Client: The target is a substrate-binding domain-containing protein from Actinomadura.

Target sequence: MLIDRASSDTCSAQVDHVAGGEIAAAYLLGIGRERVAFVTGVPEPQPCVERRDGAARTIVEAGLGKPRTLVKDALSPTEGQAAAHQIMAMSPRPDGVFCANDLLAIGLINELTRLGVRVPEDVAVIGYDDIELAASAAVPLTTVRQPRRELGWEAAELAMAEIGEGASHQHRQVVQRPELVIRESA

Starting minibinder: DDDDDFVDFVAFFPMTRGGRDYVAVVLFLLTPDGDPRQVVVIFPADEPPKTNEDRADEAVAAYRRARRQ

Here is the predicted structure of the unmutated complex.
């Protein structure tokens, strides 16, 4: 009987989060946004650092200067609501916002809407993950999707190859590119 | 306490290697820090557990045992 003690530390499939940040920023620039802010939380997970870095590099390379980063106490909808108030107090106000995850984005959009700000018309908002709620939110969320089926298949194939190759197996890490899902928030 | 990663999604991939059939169970986990991870547990399809529900339960249990050691 082969019940392997699978470990994510030997072979893994991951997402290119830097590319995810680049994709989100490039889209905001492509729809004409010029004052982009990034919203994240503490402790900041490494994937979120990578998303921020990719977005920042894209914006700087476009000649728009370093984007403002708003650091919240968590990656939660409540902290997204708090970020809305922070954004409204900025001068000049951001016209595009990239949130480290969908939960921040949903909370942000909800509070912007309560404040009378139109999304995407006044402020475009992009999230990250493509959680189940993203499609069914009141403003359906434009977000960067992690390709779960492809990641799962690659992880399964790597694990199976690792078992079959035994001691001669080289550990590999397969990195998948994320995909932009365009909805209504941006 | 129960500081385990959150299981976000479970996928099942039937696979064949060396003329034998397997089911790879992929656990999509979120660490307490929010980092996504995949953990794979491979079952021979011709041995218990024989249902994907039971395979998923055993895969989660096996992962949690391995993490605590």
């Amino acid at each position: 009987m082969l019940i392997d003690r699978a470990s994510s530390d030997t072979c893994s499939a991951q997402v290119d989060h830097v590319a995810g940040g680049e994709i989100a920023a490039a889209y905001l620039l492509g729809i004409g946004r010029e004052r982009v802010a990034f919203v994240t939380g503490v402790p900041e997970p490494q994937p979120c650092v990578e998303r921020r870095d990719g977005a920042a590099r894209t914006i700087v390379e476009a000649g728009l200067g370093k984007p403002r980063t708003l650091v919240k106490d968590a990656l939660s909808p409540t902290e997204g609501q708090a970020a809305a108030h922070q954004i409204m107090a900025m001068s000049p106000r951001p016209d595009g916002v990239f949130c480290a995850n969908d939960l921040l984005a949903i909370g942000l959009i909800n509070e912007l809407t309560r404040l009378g700000v139109r999304v995407p018309e006044d402020v475009a908002v992009i999230g990250y993950d493509d959680i189940e709620l993203a499609a069914s939110a009141a403003v359906p969320l434009t977000t960067v999707r992690q390709p779960r089926r492809e990641l799962g298949w690659e992880a399964a194939e790597l694990a199976m190859a690792e078992i079959g190759e035994g001691a001669s197996h080289q550990h590999r890490q397969v990195v998948q590119r994320p995909e932009l899902v365009i909805r209504e928030s941006a | 306490d129960d500081d385990d990663d959150f299981v976000d999604f479970v996928a099942f991939f039937p696979m064949t290697r060396g003329g034998r059939d397997y089911v790879a169970v992929v656990l999509f986990l979120l660490t307490p820090d929010g980092d996504p991870r995949q953990v794979v547990v491979i079952f021979p399809a011709d041995e218990p557990p024989k249902t994907n529900e039971d395979r998923a339960d055993e895969a989660v249990a096996a992962y949690r045992r391995a993490r605590r050691q």

Consultant: All structures and binding changes here are a computational model's predictions, not observations.

Client: Does V40Y strengthen or weaken the complex?

Consultant: It is predicted to weaken it greatly. The binder's V40, on strand 3, rests against the target's helical A155, A156 and A159. With tyrosine, no reliable binding arrangement emerges, suggesting the ring is too bulky there.

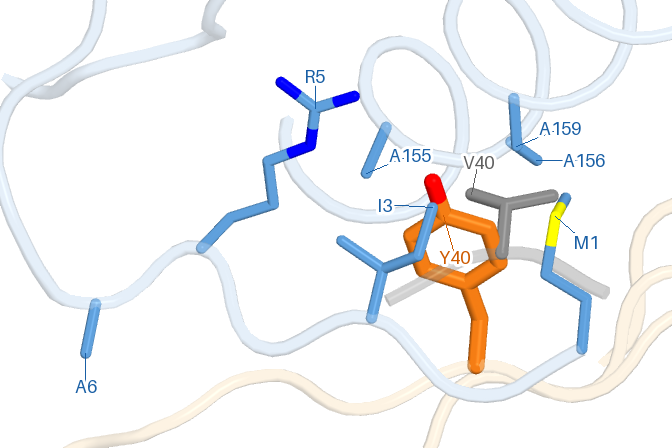
V40Y near target A155, A156 and A159, with the old side chain gray, the new one orange and target residues blue. Here and below, any dashes link polar atoms that lie close in one sampled model; the description keeps to bonds found in a majority of the models.

Client: Tell me what Q38M does to affinity.

Consultant: It raises predicted affinity, making this variant the incumbent. On strand 3, glutamine only grazes the target's A13 and A155, whereas methionine settles against L151 and A155. A flexible, nonpolar side chain probably suits that greasy patch better than an amide.

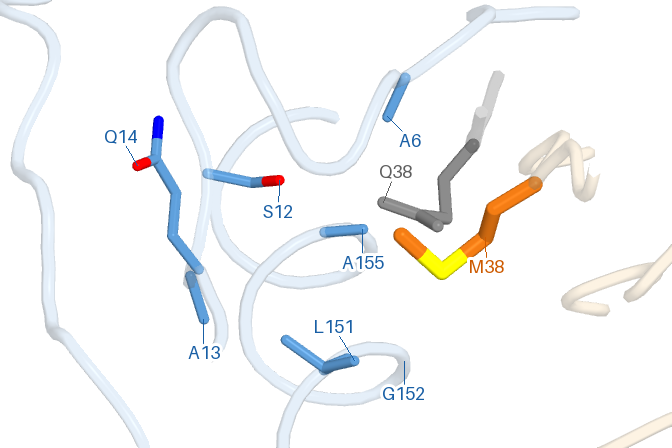
Q38M with target A13, L151 and A155.

Client: Say whether adding P36L raises binding.

Consultant: It does, by a large predicted margin, and is carried forward. Proline on strand 3 makes no lasting contact; leucine lies against the target's D129 and forms a backbone hydrogen bond to its R5. The binder also shifts, bringing its F9 onto target R148 and R149. Both the added nonpolar surface and release from proline's backbone constraints may help.

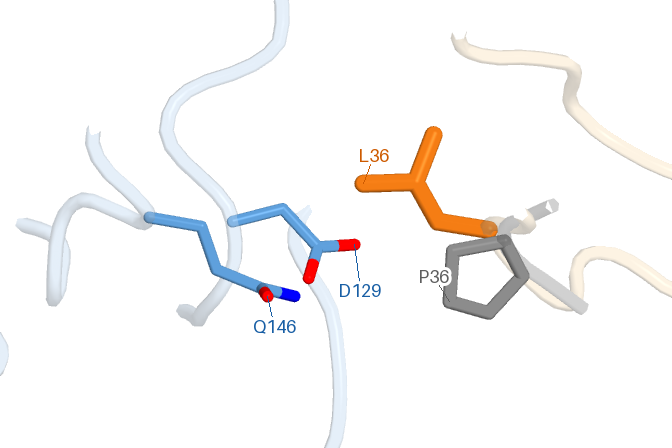
P36L with target D129 and Q146.

Client: Imagine the incumbent with only D35N changed. How would affinity compare?

Consultant: Predicted affinity is comparable, so the incumbent stays. Aspartate on strand 3 forms a salt bridge with the target's R5 and touches P45; asparagine merely brushes P45 and L75. The salt bridge seems dispensable, though new contacts with the target's N-terminus may compensate.

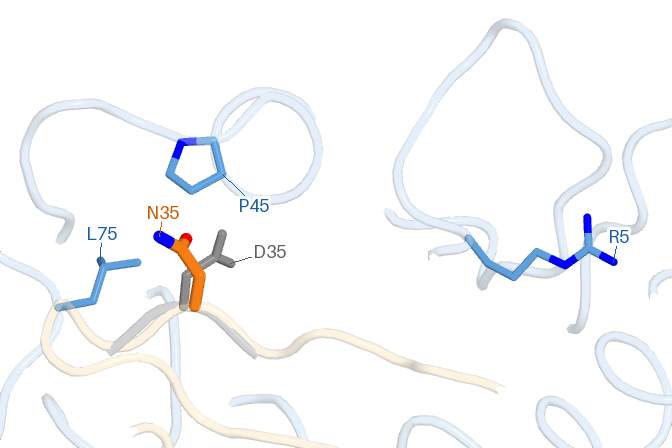
D35N with target R5, P45 and L75.

Client: Does L36K strengthen or weaken the complex?

Consultant: It weakens the modelled complex, so leucine stays. Lysine gains a salt bridge with the target's D129, but approaches its positively charged R51 and loses the backbone bond to R5 as the binder shifts. Repulsion and the cost of burying a charge may outweigh the new pairing.

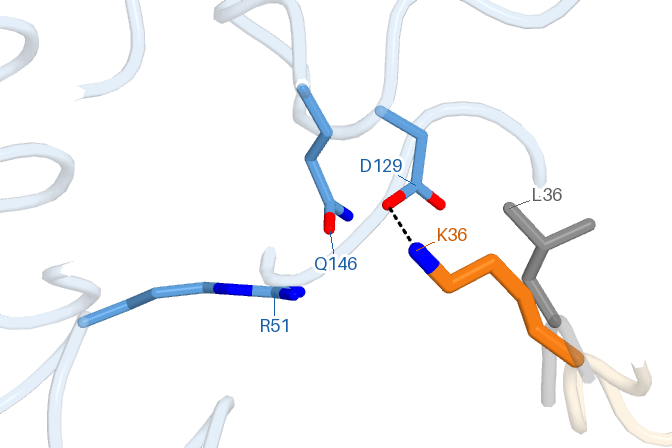
L36K with target R51, D129 and Q146.

Client: Tell me what A11S/R17Y does to affinity.

Consultant: It lowers predicted affinity, and both strand 1 substitutions are dropped. Serine, like alanine, hardly reaches the target's R149. Tyrosine keeps arginine's contact with target M160 and adds G164, moving its hydrogen bond from the backbone of M160 to that of G164. These contacts don't explain the loss, and neither substitution can be blamed alone.

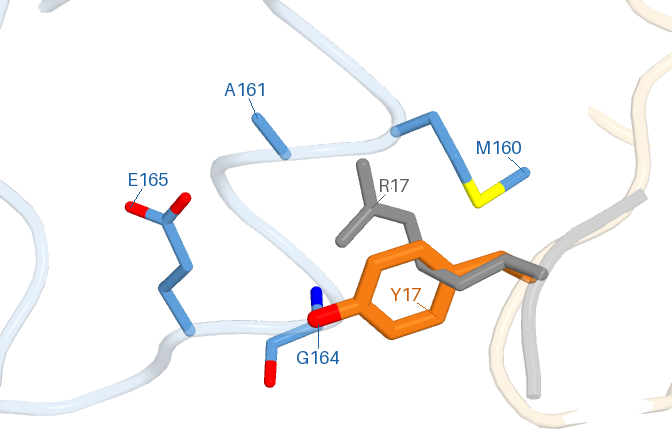
R17Y with target M160 and G164.

Client: Say whether A11F/F28W raises binding.

Consultant: It does in the model, and this variant becomes the incumbent. On strand 1, F11 lies against the target's R148 and R149, where alanine scarcely made contact. On strand 2, W28 preserves phenylalanine's contacts with R148 and L151 and adds a hydrogen bond to R148's backbone. The binder shifts, its F9 reaching target I131 and E132 while its D8 loses a salt bridge with R148. Aromatic rings stack well against arginine, a plausible explanation, but the credit belongs to the pair.

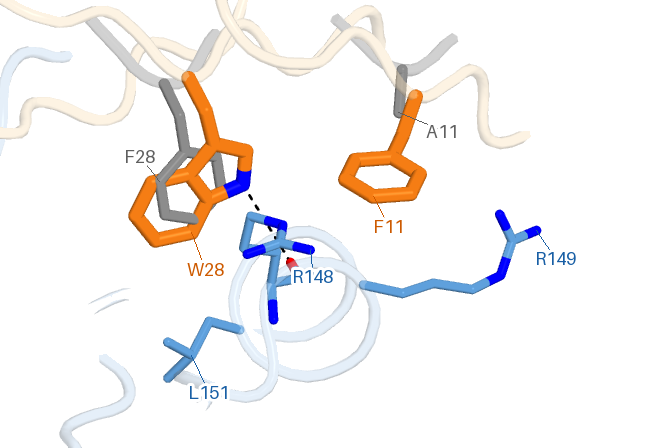
A11F/F28W with target R148, R149 and L151.

Client: Imagine a variant differing from the incumbent only by R17A. How would it compare?

Consultant: Expected affinity is roughly unchanged, and arginine stays. Alanine gives up the hydrogen bond to the backbone of target M160 and most of the contact with that residue, so these appear to contribute little.

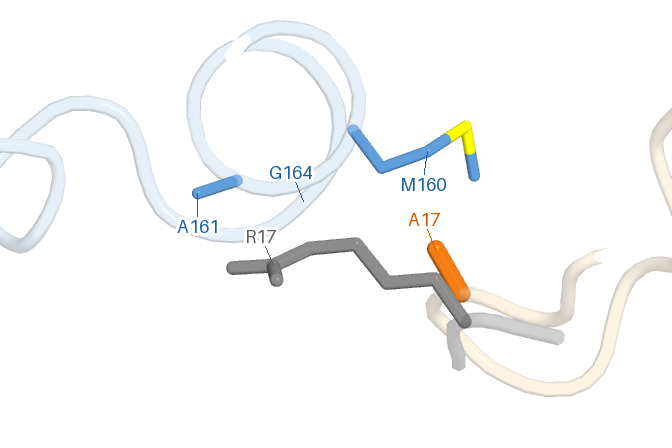
R17A with target M160, A161 and G164.

Client: Does R67A strengthen or weaken the complex?

Consultant: Neither, by prediction, so it isn't kept. This position on the binder's helix makes no sustained target contact with either side chain. Elsewhere, the binder's V40 switches backbone partners from target R5 to D4, without evident benefit.

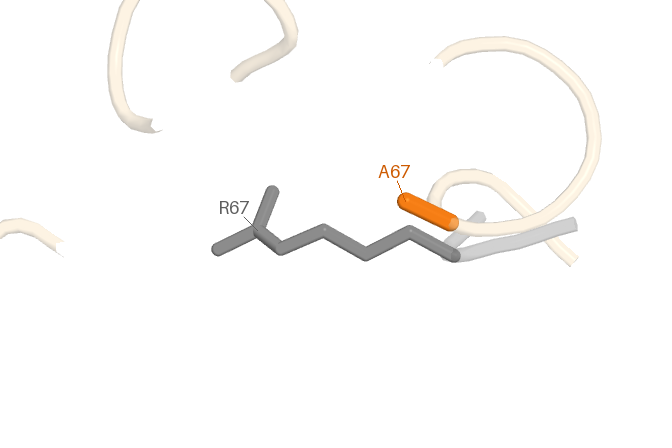
R67A, with no target residue close enough to draw.

Client: Tell me what D1S/D8E does to affinity.

Consultant: It leaves predicted affinity about level, and the incumbent stands. Position 1, in a loop, stays off the target. On strand 1, E8 behaves like aspartate, touching the target's I131 and hydrogen bonding to E132's backbone while still placing a negative charge near that acidic residue.

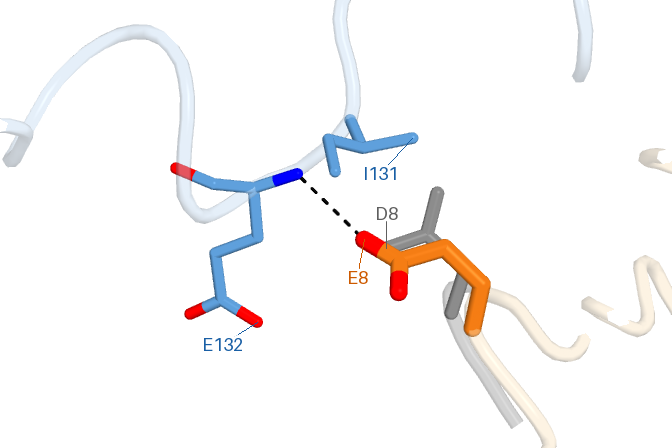
D8E with target I131 and E132.

Client: Say whether A62L raises binding.

Consultant: It doesn't; modelled binding is flat, so alanine stays. Neither residue at this binder helix position steadily engages the target, so the extra nonpolar surface probably goes unused.

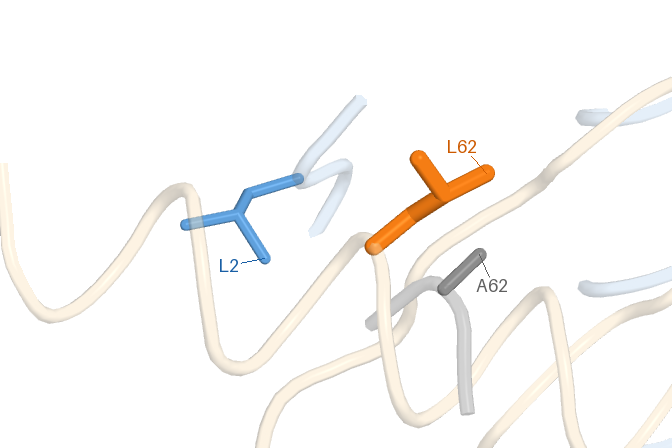
A62L with target L2.

Client: Imagine the incumbent with F13E alone. How would affinity compare?

Consultant: Predicted affinity is lower, so phenylalanine stays. On strand 1, its ring covers the target's R149, G152 and W153. Glutamate retains only W153, though it adds a hydrogen bond there, and the binder shifts. Since glycine has no side chain, G152 likely leaves a flat patch that a ring covers better than a carboxylate.

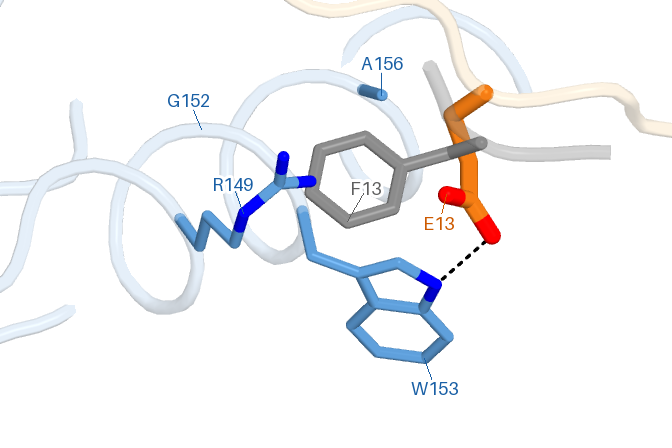
F13E with target R149, G152 and W153.

Client: Does D8E/D35M strengthen or weaken the complex?

Consultant: It is predicted to do neither, and isn't adopted. E8 keeps aspartate's contact with target I131 and its bond to E132's backbone. D35 has no stable partner in this incumbent, while methionine reaches the target's P45, P47, C48 and L75. Losses elsewhere, including binder D33's backbone bond with L75, may offset that.

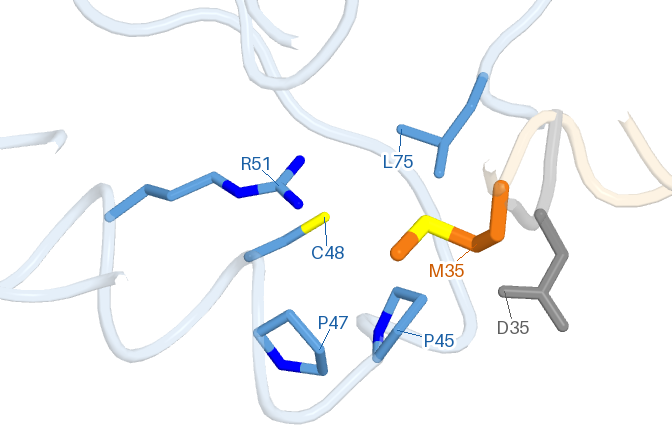
D35M with target P45, P47, C48 and L75.

Client: Tell me what D35M alone does to affinity.

Consultant: It leaves computed affinity essentially unchanged, so aspartate stays. Methionine reaches the same patch, but the binder shifts, and its D33 and V40 lose their backbone bonds with target L75 and R5. The new contacts seem to be a trade rather than a gain.

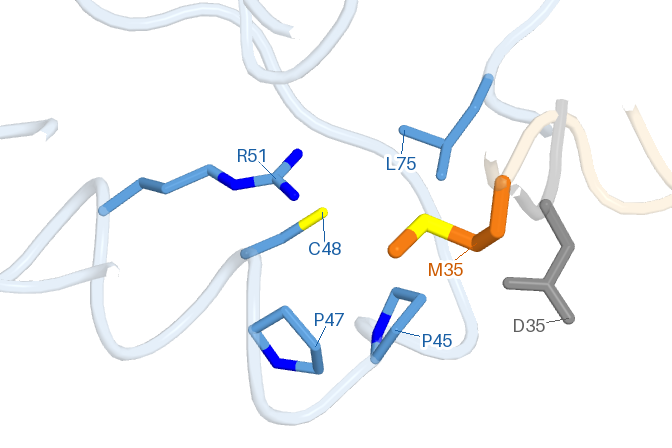
D35M alone with target P45, P47, C48 and L75.

Client: Say whether L30I/D33L raises binding.

Consultant: It doesn't; predicted binding holds steady, and the incumbent remains. On strand 2, leucine rests on the target's I131, whereas isoleucine only skims I131 and L103. In the loop, L33 keeps aspartate's backbone bond with target L75 and adds contact with P43. The gain and loss may cancel.

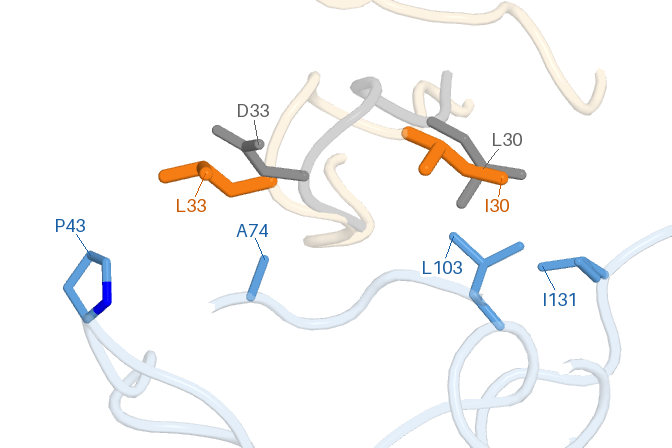
L30I/D33L with target P43, L103 and I131.

Client: Which design is best overall?

Consultant: The one carrying A11F/F28W/P36L/Q38M, predicted to bind far better than the start, with a confidently modelled interface.

Final sequence: DDDDDFVDFVFFFPMTRGGRDYVAVVLWLLTPDGDLRMVVVIFPADEPPKTNEDRADEAVAAYRRARRQ

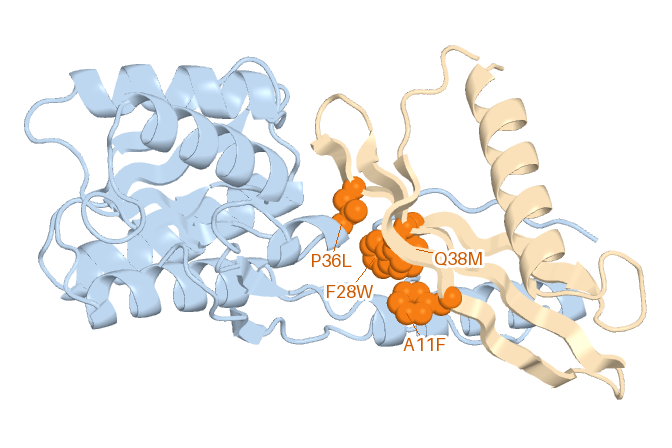
The final complex, with the target pale blue, the binder pale orange and side chains that differ from the start as orange spheres.

Client: What does this target want from a binder?

Consultant: The predictions favor a largely nonpolar sheet laid along the target's helix from R148 to I163. Aromatic binder residues F9, F11, F13 and W28 cover the end around R148 to W153, with F11 and W28 supported only as a pair. Binder M15, Y22 and I42 gather around target M160, though none was varied. Strand 3 favors leucine at 36 beside target D129, methionine at 38 against L151 and A155, and a compact valine at 40.

The predictions argue against tyrosine's bulk at binder position 40, glutamate at 13, and lysine or proline at 36. Extra contacts at 35 and the substitutions tried on the binder's helix bring no predicted gain.